Scientist: A glutamate juts from a helix of our target, a putative bacterial pterin-4-alpha-carbinolamine dehydratase, right beside a hydrophobic patch. The binder is a nanobody, numbered sequentially along its chain rather than by an antibody scheme.

The target sequence is: MEKLRKEEAQDLIKRLKNWKLQDEQISAQWQFTDFTEAMVFINKVAILAERHGHHPEIFNVYNRVRLTLTTHDAGGLTQKDFDLAMAIDELLS

The starting nanobody is: QLQLVESGGGLVQAGGSMRLSCAASRNVNFFSVGWHRQAPGKQRELVAKIVLDVPIYADSVKGRFTISRDNTKNTVYLQMNSLKVEDTAVYYCAASKPGSTRLYWGQGTQVTVSS

Here is the predicted structure of the unmutated complex.
């Protein structure tokens, strides 16, 4: 598992829908209609994270969710971050 | 963009059953889709919805109503059993795209439960 170069990360972010790249992390935010919809989304994300063996930072207040991905062991972004982000985007397609 | 058309409403005796349909103009597999109702003089309230394949019910209908989805027909159903006079309302189909607060509404279908 290798830390991606800046150019590689910048190319991969283009394949994502709602993610921003900053400070060796990618993050995305969503607003749902209520708390129940946010929690269902979070639980679906948890299932994906376990399958991928890679887990986001999850922030939630009421109907808002922010996810942040980075690979701590690599000190930055790896392909695992982008693979999981892409899978999360597919939940919302 | 997204159009929702309800059907299946009408007059039914208390204790009876009725099935409502909500036809979507496009694929809504990943949308939150459900039903709200509004009785005269009351606020519109959630009846049931499907969120990422998880059904959610209002307490007043739990055990009597069943929401289901046929993704091949872009249609969501509400099976209403053991109907009560207080279930009388206009029933609206509603949908939202995941990660959005915008709701798309149908025009509604009247359900009248007589004693």
């Amino acid at each position: 598992m290798e830390k991606l170069r800046k150019e590689e990360a910048q190319d991969l972010i283009k394949r994502l829908k709602n993610w921003k790249l900053q400070d060796e992390q990618i993050s995305a935010q969503w607003q749902f209609t209520d708390f129940t919809e946010a929690m269902v989304f979070i639980n679906k994300v948890a299932i994906l994270a376990e399958r991928h063996g890679h887990h986001p930072e999850i922030f939630n207040v009421y109907n808002r969710v922010r996810l942040t991905l980075t690979t701590h062991d690599a000190g930055g972004l790896t392909q695992k971050d982008f693979d999981l982000a892409m899978a999360i985007d597919e939940l919302l397609s | 963009q997204l159009q929702l058309v309800e059907s299946g409403g009408g007059l039914v005796q208390a204790g009876g059953s009725m099935r409502l349909s909500c036809a979507a103009s496009r694929n809504v597999n990943f949308f939150s889709v459900g039903w709200h109702r509004q009785a005269p003089g009351k606020q519109r309230e959630l009846v049931a919805k499907i969120v990422l394949d998880v059904p959610i019910y209002a307490d007043s209908v739990k055990g009597r109503f069943t929401i289901s989805r046929d993704n091949t027909k872009n249609t969501v159903y509400l099976q209403m059993n053991s109907l009560k006079v207080e279930d009388t309302a206009v029933y609206y189909c509603a949908a939202s795209k995941p990660g959005s607060t915008r709701l798309y509404w149908g025009q509604g279908t009247q359900v009248t439960v007589s004693s």

Colleague: That glutamate is E37, and the patch includes target V40, F41, L91 and L92. All structures and outcomes here are computed predictions, untested by experiment. Every change is in the nanobody, and each design is compared with the template, the best design so far.

Scientist: In CDR2, K49 forms salt bridges with target D34 and E37. In CDR3, G99 grazes target W30, Q31 and F32. What do K49R and G99H do together?

Colleague: The design ranks worse, with no reliable pose. Arginine keeps the charge, so shape or bulk may be the trouble, but I cannot separate the changes.

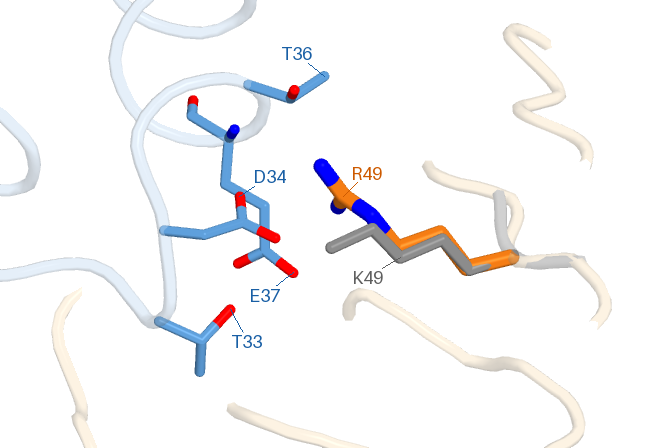
K49R is overlaid on the earlier pose near target D34 and E37, with the old side chain gray, the new one orange and target residues blue. These views use one predicted model apiece and draw its polar contacts as dashes; only those that persist from model to model count as bonds in the text.

Scientist: And K49H alone, replacing the lysine between those two acids?

Colleague: Predicted affinity is lower, and the binder's placement is uncertain. Histidine is shorter and mostly neutral, so it probably cannot sustain the salt bridges.

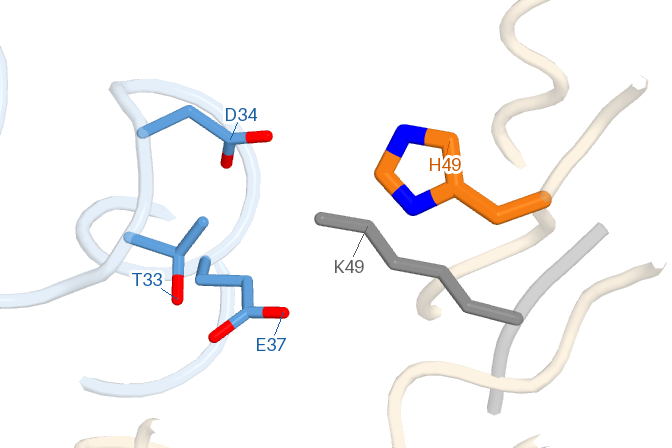
K49H is shown with target T33, D34 and E37.

Scientist: V51 in CDR2 rests against target E37 and V40. How does V51I fare?

Colleague: It is inferior by the score. There is no dependable structure to explain why, though the space may be too tight for another methyl group.

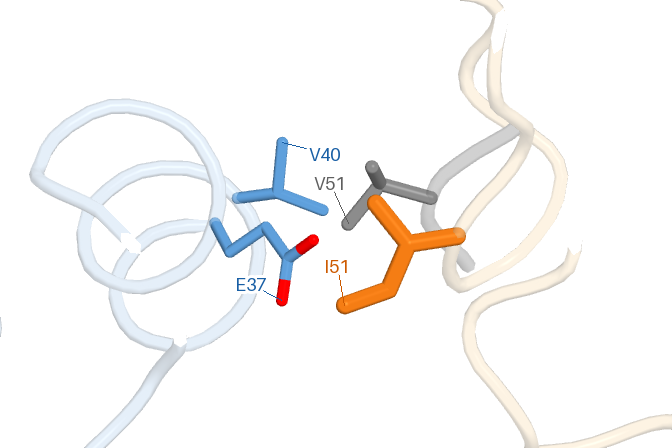
V51I is shown with target E37 and V40.

Scientist: Its neighbor L52 lies against target V40, F41 and K44, and its backbone hydrogen-bonds to that lysine. What about L52W?

Colleague: It ranks better and becomes the template. Tryptophan still touches those residues and also reaches target L91 and L92. The backbone bond is no longer seen, but binder D53 gains a salt bridge with target K44. The broad ring likely covers more of the hydrophobic patch.

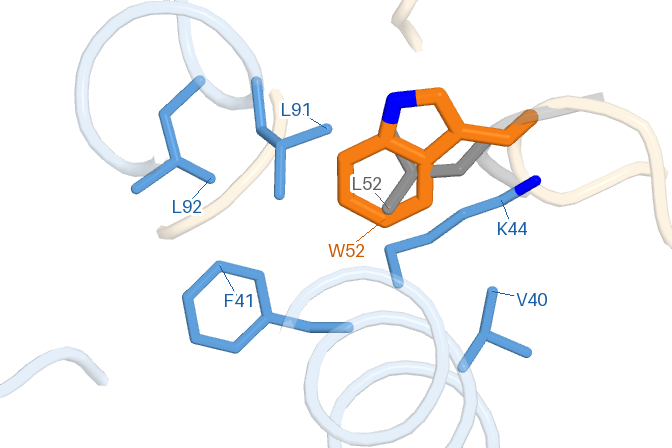
L52W is shown with target V40, F41, K44, L91 and L92.

Scientist: S32 in CDR1 hydrogen-bonds to target E37. What happens with S32R?

Colleague: Predicted affinity is far lower, and no convincing pose emerges. Although arginine complements the glutamate's charge, it is probably too large for a place where serine already reaches.

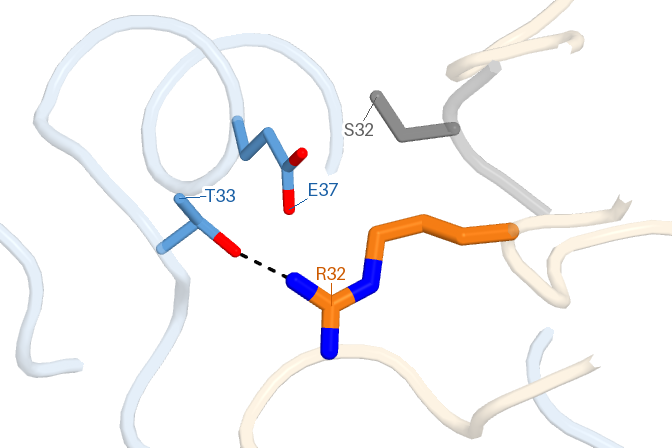
S32R is shown with target T33 and E37.

Scientist: In CDR3, G99 now brushes target L92 as well as W30, Q31 and F32, while T101 leans on target Q31. How do G99H and T101Q do?

Colleague: They rank far worse, and the contacts cannot be trusted. The loop may need glycine's small size or backbone freedom, but the glutamine could also be responsible.

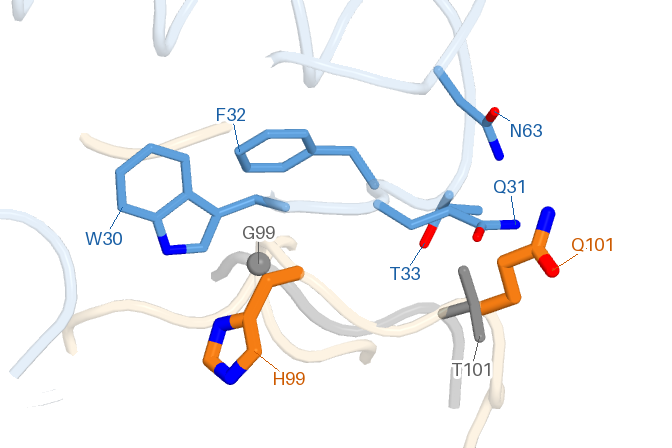
G99H and T101Q are shown with target W30, Q31, F32, T33 and N63.

Scientist: What about W52P, replacing the tryptophan that spans the hydrophobic patch?

Colleague: That design is far inferior by the score and has no settled pose. Proline likely gives up most of the ring's coverage and may distort CDR2.

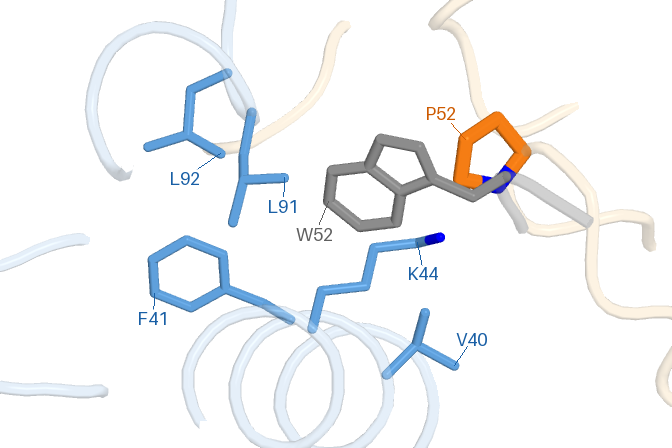
W52P is shown with target V40, F41, K44, L91 and L92.

Scientist: F30 in CDR1 sits against the target's last residue, S93. Suppose F30H comes with W52V at the patch?

Colleague: The pair ranks worse. Binder H30 only skims target L91, and V52 retains just target K44. Lost hydrophobic coverage is a plausible cause, though this design alone cannot assign blame.

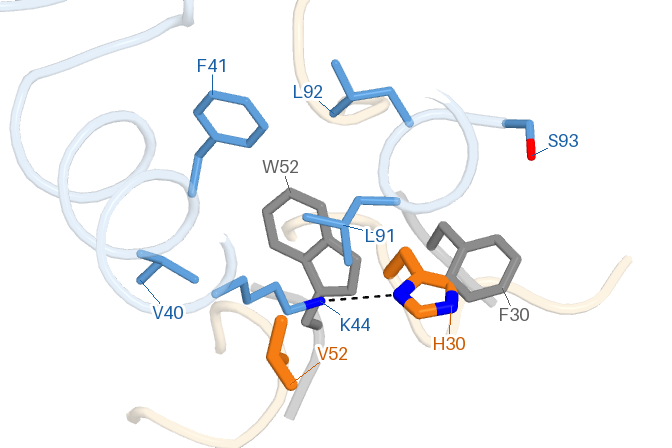
F30H and W52V are shown with target V40, F41, K44, L91, L92 and S93.

Scientist: And F30H by itself, replacing the phenylalanine against target S93 while W52 stays?

Colleague: Predicted affinity is far higher, and this is the new template. Histidine hydrogen-bonds to the backbone of target S93, which phenylalanine's ring cannot do. A compact polar ring seems to suit this chain end. The comparison also points to W52V as the liability in the previous pair.

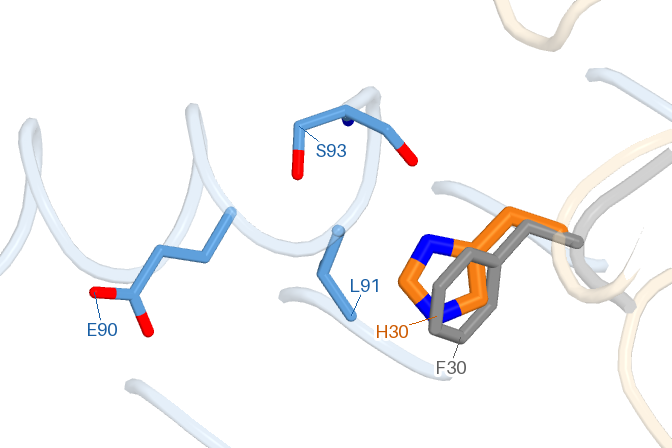
F30H is shown with target E90, L91 and S93.

Scientist: With H30 bonded to that backbone and G99 lightly touching the target around W30, what comes of H30Y plus G99I?

Colleague: It ranks far worse. Tyrosine lies against target L92 and S93 without the hydrogen bond, and isoleucine meets target W30. Binder S32, S96 and P98 gain contacts with target E37, T33 and F32, respectively, but binder S100 loses its backbone hydrogen bond to target Q31. The lost bonds may outweigh the gains, though neither change is isolated.

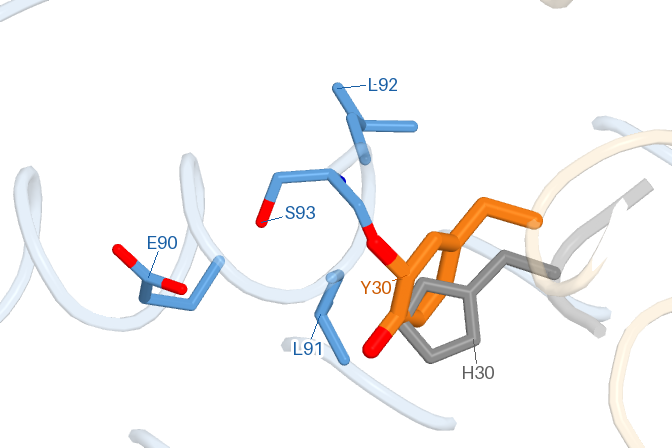
H30Y is shown with target E90, L91, L92 and S93.

Scientist: Back at K49, the partner of target D34 and E37, what does K49N do?

Colleague: Predicted affinity is much lower, with no clear binding arrangement. Asparagine is polar, but it presumably lacks both the reach and the charge these acids favor.

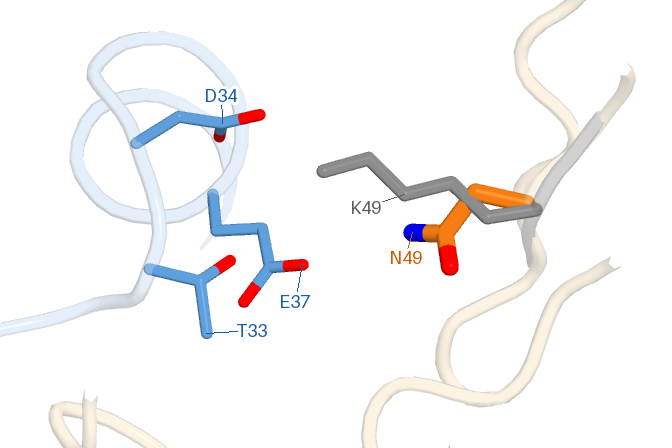
K49N is overlaid on the earlier pose near target T33, D34 and E37.

Scientist: In CDR3, S100 pairs backbone to backbone with target Q31, and T101 rests on the same residue. What about S100T with T101I?

Colleague: The design is superior by the score, so both changes join the template. T100 keeps the backbone bond, and I101 touches target F32 as well as Q31. The added nonpolar contact may help, but neither change can take the credit alone.

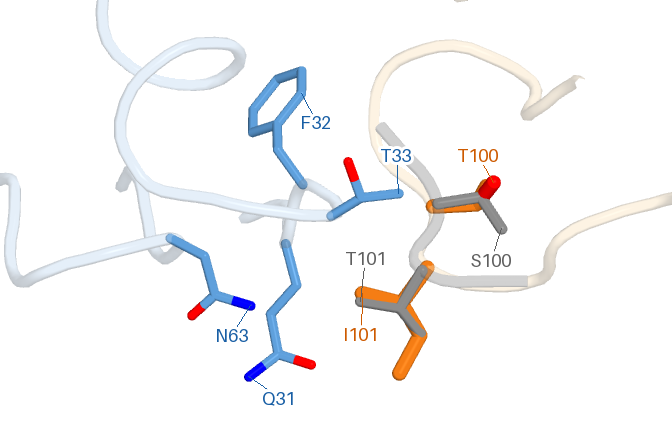
S100T and T101I are shown with target Q31, F32, T33 and N63.

Scientist: In this template W52 covers the patch and also hydrogen-bonds to the backbone of target L91. G99 still grazes target W30, Q31, F32 and L92. How do W52S and G99R fare?

Colleague: They rank far worse, leaving the pose unresolved. Serine probably uncovers the patch, and arginine may crowd CDR3. Either could account for the drop.

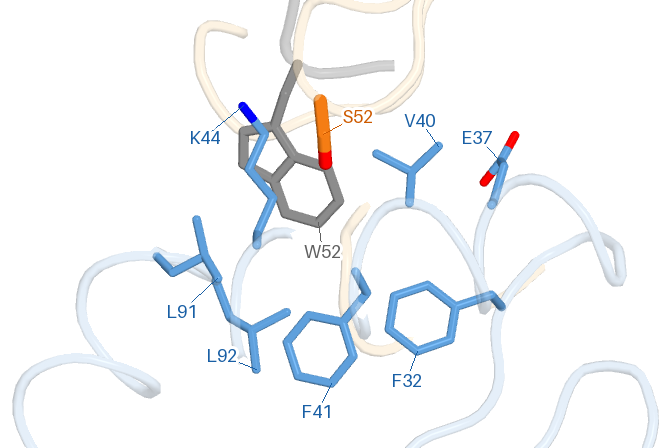
W52S is overlaid on the earlier pose near target V40, F41, K44, L91 and L92.

Scientist: What if K49A replaces the lysine bridging target D34 and E37?

Colleague: It is far inferior by the score, again without a credible pose. Taken together, the variants here suggest a need for both positive charge and lysine's slender shape, although arginine appears only alongside another change.

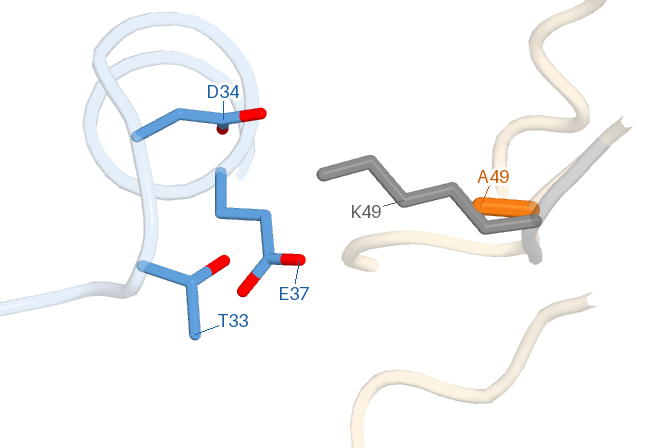
K49A is overlaid on the earlier pose near target T33, D34 and E37.

Scientist: D53 in CDR2 has a salt bridge with target K44. What follows from D53L?

Colleague: Predicted affinity is far lower. Leucine finds no lasting contact. Binder H30 trades its hydrogen bonds to the backbone of target L91 and S93 for one to target K44. Binder S32 and W52 gain contacts with target E37 and I47, respectively, while binder K49 stops nestling against E37. The salt bridge may therefore help hold the wider interface in position.

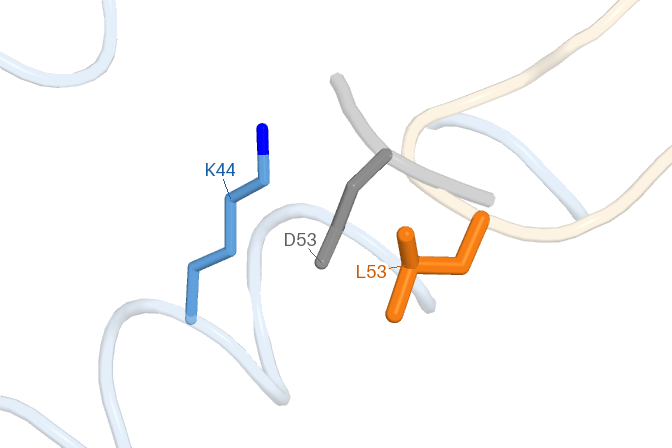
D53L is shown with target K44.

Scientist: And K49Q with D53Y, changing the partner of target D34 and E37 along with the partner of target K44?

Colleague: That ranks far worse, and the binder cannot be placed with confidence. Both replacements are neutral, so the likely cause is the loss of charge pairing, consistent with the single changes at these positions.

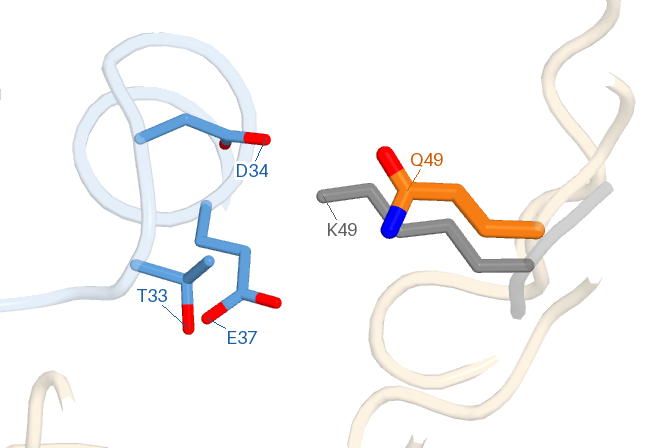
K49Q is shown with target T33, D34 and E37.

Scientist: Which design is best overall?

Colleague: The one carrying F30H, L52W, S100T and T101I. It ranks far better than the start, and its interface is predicted with confidence.

Its sequence is: QLQLVESGGGLVQAGGSMRLSCAASRNVNHFSVGWHRQAPGKQRELVAKIVWDVPIYADSVKGRFTISRDNTKNTVYLQMNSLKVEDTAVYYCAASKPGTIRLYWGQGTQVTVSS

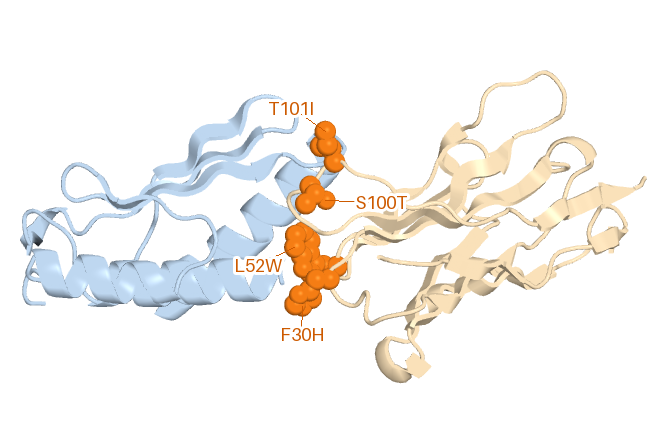
The final complex is shown with the target pale blue, the binder pale orange and the side chains that differ from the start as orange spheres.

Scientist: So what does this target want from a binder?

Colleague: The predictions favor a large aromatic residue flanked by matched charges. Binder W52 covers target V40, F41, L91 and L92, while binder K49 pairs with target D34 and E37, and binder D53 with target K44. Around that core they favor histidine at binder position 30, bonding to the backbone at the target's chain end, and the compact binder residues S32 and V51 beside target E37. In CDR3 they favor T100 and I101 as a pair, keeping the backbone bond to target Q31 and reaching target F32.

They argue against neutralizing binder positions 49 or 53, shrinking 52, or enlarging 32 or 51. Keeping G99 also looks prudent, though every replacement there comes with a second change.